# Mutations in a nanobody designed against an Amycolatopsis NIPSNAP family protein

Target, a NIPSNAP family protein from unclassified Amycolatopsis: MITCVVDYVIDPAKITEFERFAHAWMRLVAREGGAHHGYFLPAEGASDEARALFSFESLAAYEQYRALFGVDPEFIAADRIRDESGCVVRYRRTFLRPLLPDDD

Starting nanobody, numbered sequentially along the chain: QVQLVESGGGSVQAGGSLRLSCAASGKTLNIEAMGWFRQAPGKEREGVAALYTFDGKTYYADSVKGRFTVSLDNAKNTVYLQMNSLKPEDTALYYCAATSEYYPDTLNPKNYDYWGQGTQVTVSA

Structure prediction before any mutation:
């Protein structure tokens, strides 16, 4: 299992558009067999930082999901929310191996 | 962590064509954009053409629109610049660049993390 962390810098004046983008993207990750762990929005501290976490079974599964960008109409529509609003100033992806607490 | 190797530079007469290639190697999974930049003597480095790797959308400086075409071969992690109808003012050192961060402005050299060594393009009158 591999976890992708996306660190966003956003335009705080466009938080509503960022939320629409986030909702669309959470659905698309789930559609493609990933587990989205949520978007985490500014609360206290910096007003322009957000974070998203989602996981796939492998990097190969992630790459299959990534191959739909720019091709699949729903992915294109989701990206248009970001592109037309300018709600995302920048982002960076990091891939991590999850280390979870024991269940038992 | 990403290495970029340019090729295809050279000398041509005005009206001629050249095709630049840039092969990326190393940890390329995180690359969000790739592009071409140029620097003439005594000038600052400027964006020429770039694209996002995830959707293939392309962006061009006004001075090269309709003459230059940037493209990406994802399977080879190679970005190309087809330069047609070359002019003496296109003479410059051409750099390939890549970034691991998404930015809306793809032609701003300050947004790029990785740079090639450059390949010279000379266009004579």
């Amino acid at each position: 299992m591999i976890t992708c962390v996306v660190d966003y810098v956003i335009d705080p004046a466009k938080i509503t558009e960022f939320e629409r983008f986030a909702h669309a993207w959470m659905r698309l990750v789930a559609r493609e067999g990933g587990a989205h762990h949520g978007y985490f929005l500014p609360a206290e501290g910096a007003s322009d930082e957000a974070r998203a976490l989602f996981s796939f079974e492998s990097l190969a599964a992630y790459e299959q999901y990534r191959a739909l960008f720019g091709v699949d109409p729903e992915f294109i529509a989701a990206d248009r929310i970001r592109d037309e609003s300018g709600c995302v100033v920048r982002y960076r992806r990091t891939f991590l191996r999850p280390l979870l607490p024991d269940d038992d | 962590q990403v290495q970029l190797v340019e090729s295809g530079g050279g000398s041509v007469q005005a009206g001629g064509s050249l095709r630049l290639s840039c092969a990326a190697s190393g940890k390329t999974l995180n690359i969000e954009a790739m592009g071409w930049f140029r620097q003439a003597p005594g000038k600052e480095r400027e964006g020429v053409a770039a694209l996002y790797t995830f959707d293939g959308k392309t962006y061009y400086a006004d001075s090269v629109k309709g003459r230059f075409t940037v493209s990406l071969d994802n399977a080879k992690n190679t970005v190309y610049l087809q330069m047609n109808s070359l002019k003496p003012e296109d003479t410059a050192l051409y750099y390939c660049a890549a970034t691991s961060e998404y930015y809306p402005d793809t032609l701003n050299p300050k947004n790029y993390d990785y740079w090639g060594q450059g390949t010279q393009v000379t266009v004579s009158a």

All structures and binding effects described here are computed predictions, not measurements.

## 1. L29I+F54G+E101Y

In the starting design, the first baseline, binder L29 packs against target Y62 and F95, F54 rests on target F69, and E101 forms a salt bridge with target R92. Relative to this baseline, the mutant is predicted to bind better, and it becomes the new baseline.

I29 keeps the F95 contact and a backbone hydrogen bond to R93, while Y101 packs against R92. G54 hardly reaches the target, but binder T53 gains a hydrogen bond to target R66 and binder D55 meets F69. Removing the phenyl ring may let CDR2 settle closer, although no mutation is isolated here.

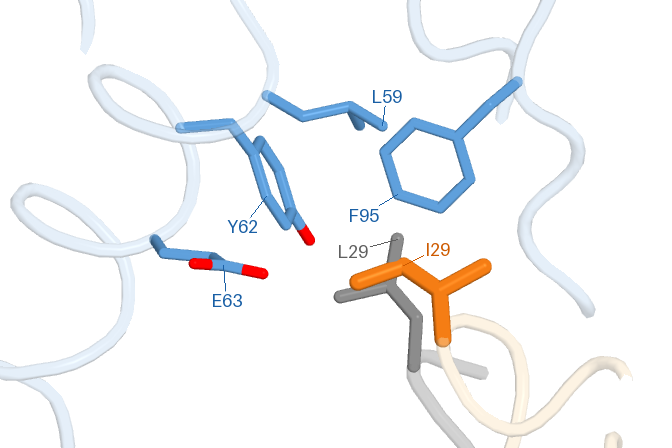
L29I with target L59, Y62, E63 and F95 (old side chain gray, new one orange, target residues blue). Here and below, any dashes link polar atoms that lie close in one sampled model; the text goes by what most predictions agree on, which may be fewer bonds.

## 2. D55S

Binder D55, in CDR2, touches target F69 and lies near the like-charged target D79. The serine mutant is predicted to associate more readily than the baseline and is carried forward.

S55 only grazes F69, G70 and D79. Relief of charge repulsion probably outweighs the loss of a salt bridge between binder K57 and target D83.

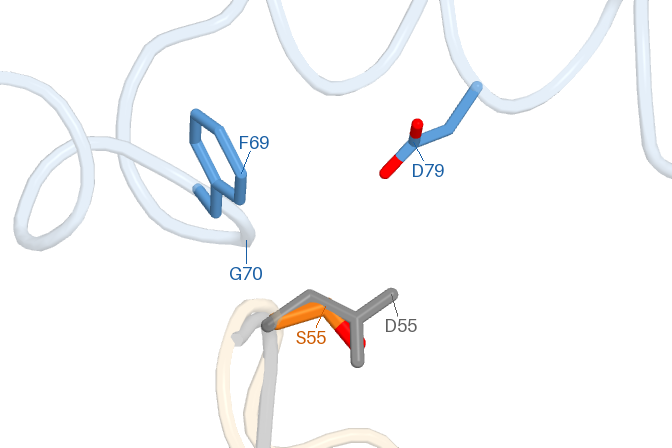
D55S with target F69, G70 and D79.

## 3. G54F

Binder G54 makes marginal contact with target R66 and F69. In terms of modelled binding, restoring phenylalanine makes the binder far inferior to the baseline.

The ring packs on F69 again, but binder I31 loses its backbone hydrogen bond to target R93. Bulk here seems to displace CDR1 from the target strand.

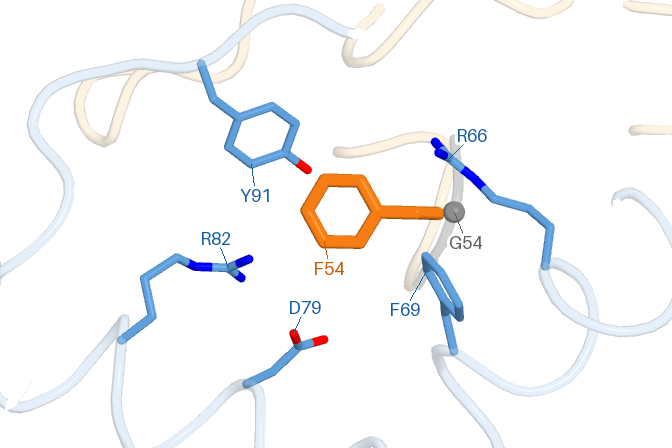
G54F with target R66, F69, D79, R82 and Y91.

## 4. S55I

Binder S55 sits at the fringe of target F69, G70 and D79. S55I appears to impair predicted binding severely.

No reliable pose emerges, so new contacts are unknown. A branched, nonpolar side chain may fit poorly beside this target loop.

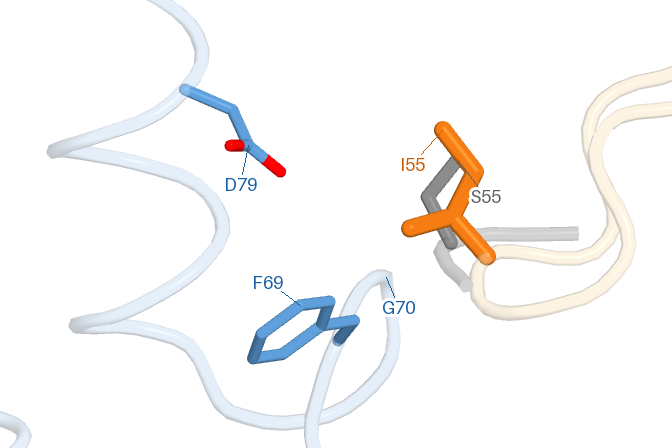
S55I with target F69, G70 and D79.

## 5. T53E+Y101D+Y102V

Binder T53 hydrogen-bonds to target R66, and Y101 packs against target R92. Binder Y102 contacts target R82, V88, R90 and Y91, hydrogen-bonding to R82 and to the Y91 backbone. The mutant complex is expected to be much looser than the baseline complex.

The binder cannot be placed with confidence. Losing aromatic surface from CDR3 is a plausible cause, but T53E may contribute.

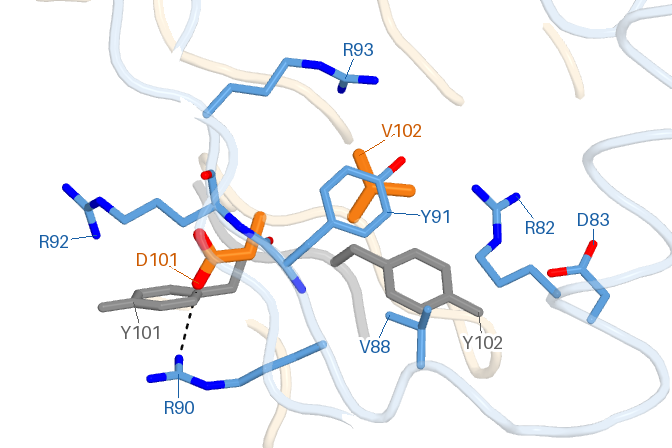
Y102V and Y101D with target R82, V88, R90, Y91 and R92.

## 6. Y101F+Y102F+Y103L

Binder Y101, Y102 and Y103 cover target R92, the R82/Y91 patch and R90, respectively. In predicted binding, the baseline holds a large advantage over this mutant.

The model finds no dependable pose. The mutations strip hydroxyls, and a ring at 103, from a loop facing arginines, but which loss matters is unresolved.

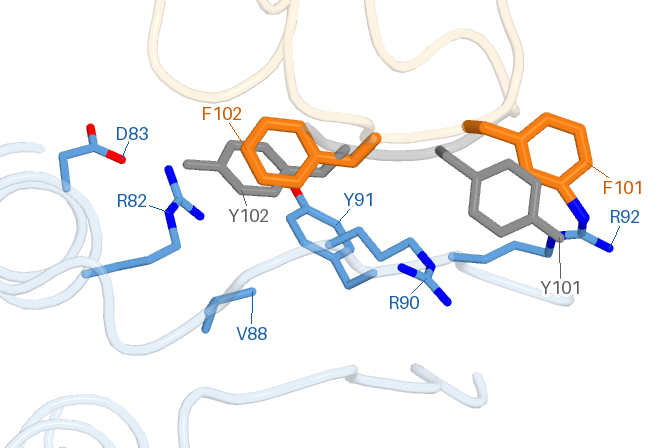
Y102F and Y101F with target R82, V88, R90, Y91 and R92.

## 7. I29L+I31T+S55T

Binder I29 packs against target L59, E63 and F95, I31 hydrogen-bonds through its backbone to target R93, and S55 skims target F69. Relative to the baseline, the mutant is predicted to bind far worse.

L29 loses E63, T31 loses the R93 bond, and T55 presses on F69 and G70. Binder Y102 gains a hydrogen bond to target D83. Weaker CDR1 anchoring or crowding at 55 could explain the decline.

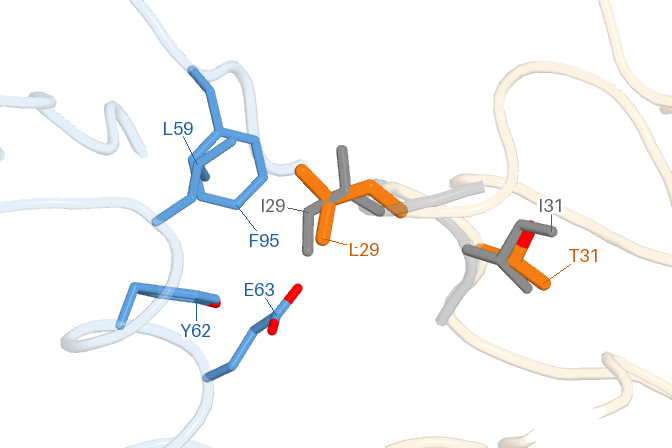
I29L and I31T with target L59, Y62, E63 and F95.

## 8. S100T

Binder S100, in CDR3, only brushes target Y91, R92 and R93. The mutant is expected to associate about as readily as the baseline, which is retained.

T100 is equally peripheral, so its extra methyl group apparently neither helps nor obstructs.

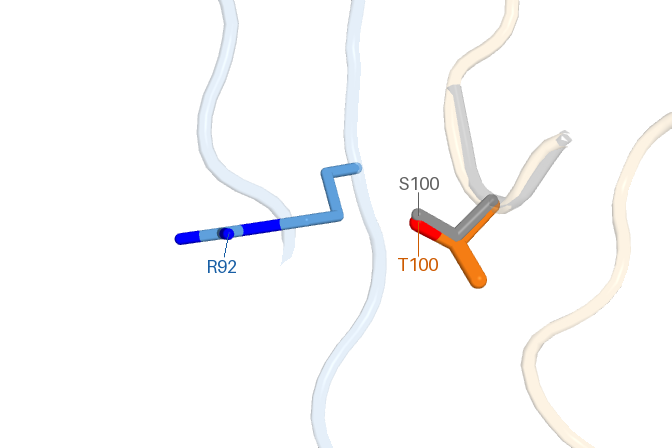
S100T with target R92.

## 9. P104W

Binder P104 lightly touches target V88 and V89. In terms of computed binding, tryptophan leaves the binder far inferior to the baseline.

No trustworthy pose is obtained. Proline restricts the backbone and may hold CDR3 in shape; alternatively, the indole may not fit.

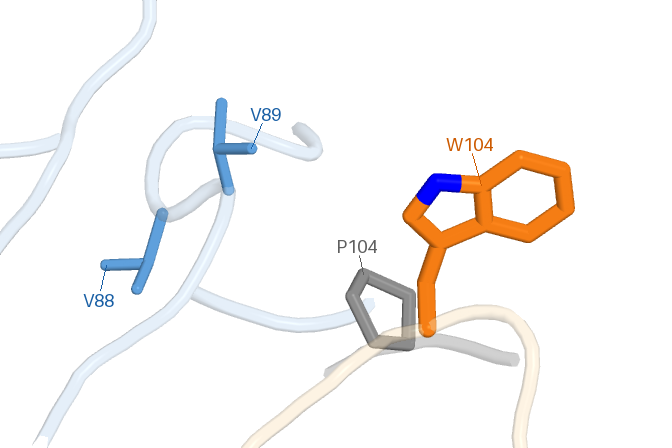
P104W with target V88 and V89.

## 10. Y103R

Binder Y103 lies against target R90. Y103R appears to weaken predicted binding greatly.

R103 still packs there but brings positive charges together, and binder Y102 loses its own R90 contact. Repulsion probably outweighs new hydrogen bonds from binder S100 to target R92 and from Y102 to target D83.

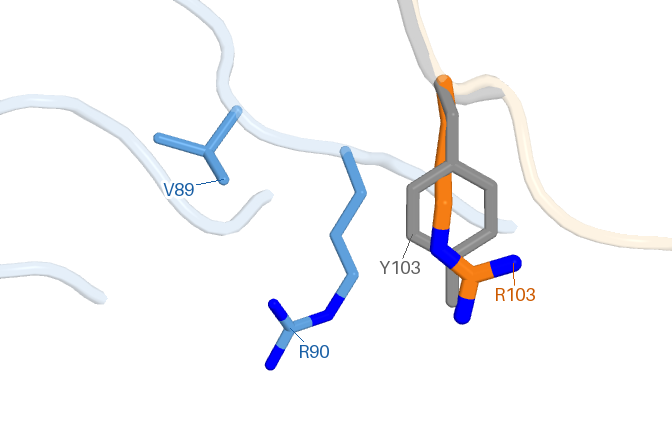
Y103R with target V89 and R90.

## 11. E32K+Y101F+P104L

Binder E32 forms salt bridges with target R66 and R93 and hydrogen-bonds to target Y91. Binder Y101 packs on target R92, while P104 grazes target V88 and V89. The mutant complex is predicted to be much looser than the baseline complex.

Its pose is uncertain. Lysine facing arginines is a likely liability, although the CDR3 mutations may share responsibility.

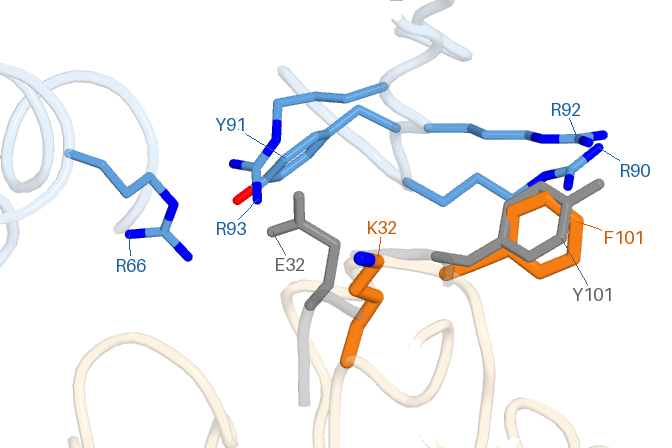
Y101F and E32K with target R66, R90, Y91, R92 and R93.

## 12. N30L+Y102W

Binder N30 packs against target F95. Binder Y102 touches target R82, V88, R90 and Y91, with hydrogen bonds to R82 and the Y91 backbone. In predicted binding, the advantage goes to the mutant, which becomes the baseline.

L30 packs on F95 and adds a backbone hydrogen bond to target R93. W102 gives up the R82 hydrogen bond and R90 contact but keeps the rest. Leucine plausibly suits the nonpolar F95, and an indole offers a broader packing face, but their contributions are not separated.

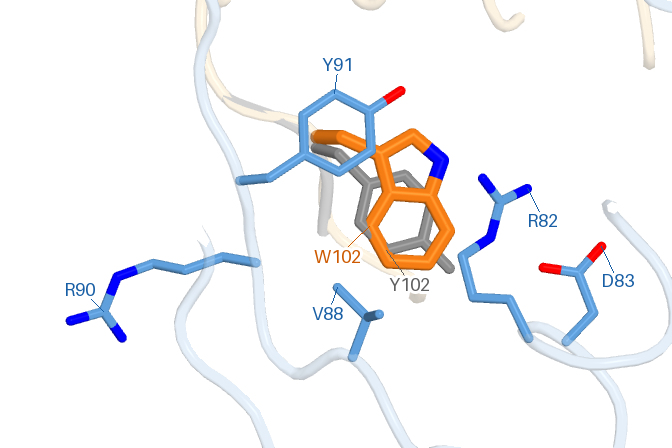
Y102W with target R82, D83, V88, R90 and Y91.

## 13. E32R

Binder E32, in CDR1, bridges target R66 and R93 and bonds to target Y91. Relative to the baseline, E32R is expected to bind far worse.

No convincing pose remains. This isolated charge reversal suggests that the target arginines repel a cation here, consistent with the mutant containing E32K.

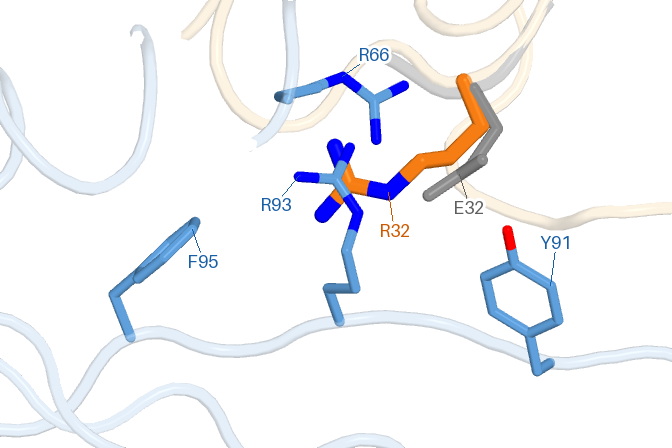
E32R, laid onto the earlier design's pose, with target R66, Y91, R93 and F95.

## 14. G54L

Binder G54 scarcely touches target R66 and F69. The leucine mutant is predicted to associate less readily than the baseline.

L54 packs against target R66, F69 and R93, and binder Y101 gains a hydrogen bond to target R92. However, binder E32 and T53 lose their bonds to R66, and I31 its bond to R93. Like phenylalanine, leucine seems to gain packing at its neighbours' expense.

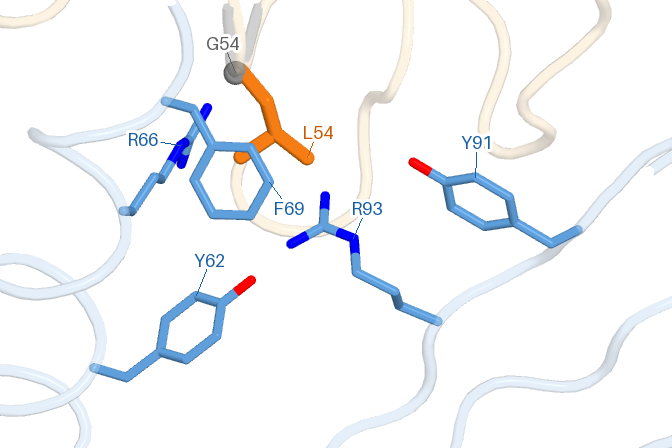
G54L with target Y62, R66, F69, Y91 and R93.

## 15. E32A+S55E

Binder E32 engages target R66, R93 and Y91, and S55 now rests on target F69. In terms of modelled binding, these mutations make the binder inferior to the baseline.

A32 barely reaches R93. E55 keeps F69 and forms a salt bridge with target R82, but approaches the acidic target D79. Binder Y101 gains a hydrogen bond to target R92. The lost E32 network, renewed repulsion, or both probably outweigh these gains.

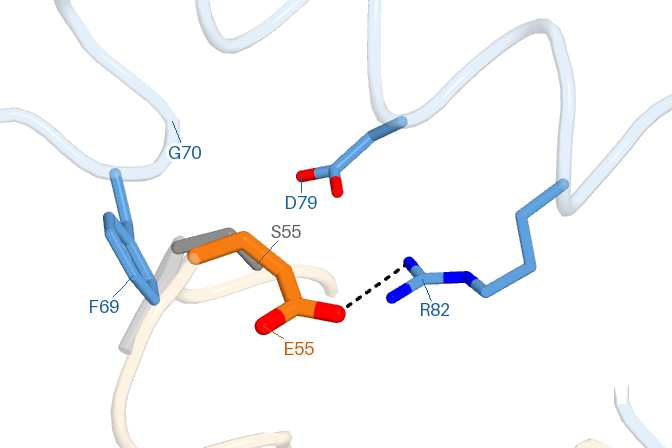
S55E with target F69, G70, D79 and R82.

## 16. S55F

Binder S55 packs against target F69. S55F appears to reduce predicted binding sharply.

F55 touches both F69 and target G70, so the contacts alone do not explain the drop. Together with S55I, the result suggests that bulk is poorly tolerated here.

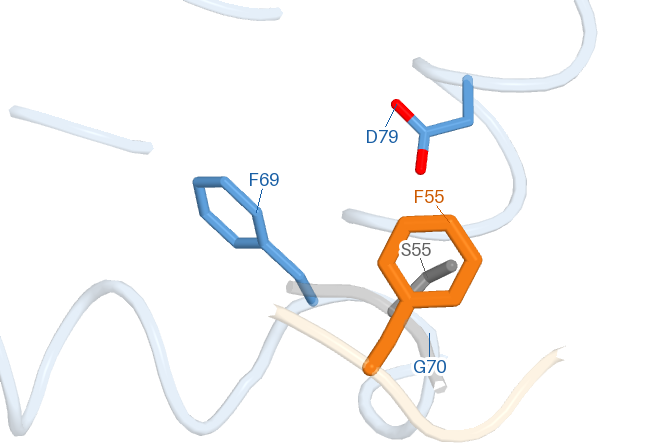
S55F with target F69, G70 and D79.

## 17. L30R+I31L+S55Y

Binder L30 and I31 make backbone hydrogen bonds to target R93, L30 packs on target F95, and S55 touches target F69. The mutant complex is expected to be much looser than the baseline complex.

R30 and L31 make no stable contact, binder I29 loses R93 and F95, and E32 loses its hydrogen bond to target Y91. Y55 touches F69 and G70, and binder Y101 gains a hydrogen bond to target R92. CDR1 seems to peel away, though no single mutation can be blamed.

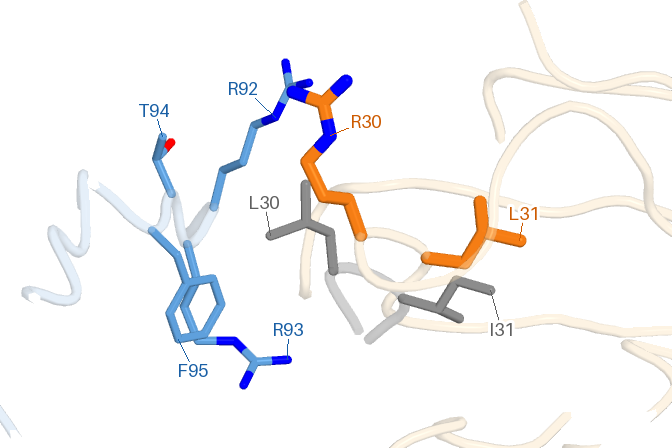
L30R and I31L with target R92, R93, T94 and F95.

## Overall best design

Mutant 12, carrying L29I+N30L+F54G+D55S+E101Y+Y102W, has a confidently modelled interface and is predicted to bind far better than the starting design.

Final sequence: QVQLVESGGGSVQAGGSLRLSCAASGKTILIEAMGWFRQAPGKEREGVAALYTGSGKTYYADSVKGRFTVSLDNAKNTVYLQMNSLKPEDTALYYCAATSYWYPDTLNPKNYDYWGQGTQVTVSA

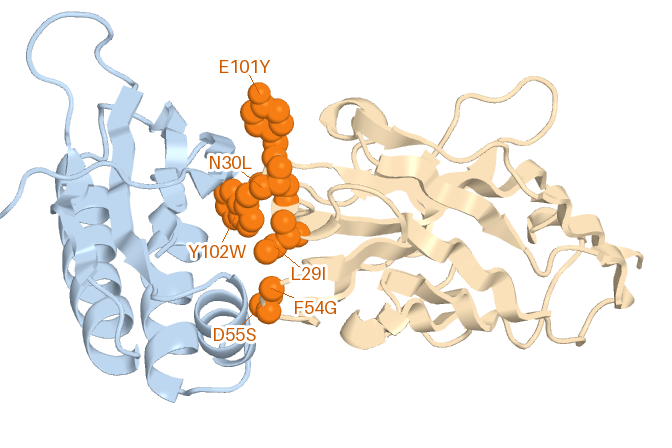
The final complex, with the target pale blue, the binder pale orange and side chains that differ from the start as orange spheres.

The predictions favor a binder that grips the target's arginine-rich strand with both CDR1 and CDR3. In CDR1, nonpolar I29, L30 and I31 hold backbone hydrogen bonds to target R93, with I29 and L30 covering target F95. Binder position 32 favors glutamate, pairing with target R66 and R93. In CDR3, aromatic Y101, W102 and Y103 pack against target R92, R82, Y91 and R90, and P104 is best retained.

CDR2 is favored when compact: T53 bonding to target R66, glycine at 54, and a small, neutral serine at 55. The predictions argue against positive charge at binder positions 32 and 103, an acid near target D79, and bulk at 54 or 55, even when it adds contacts.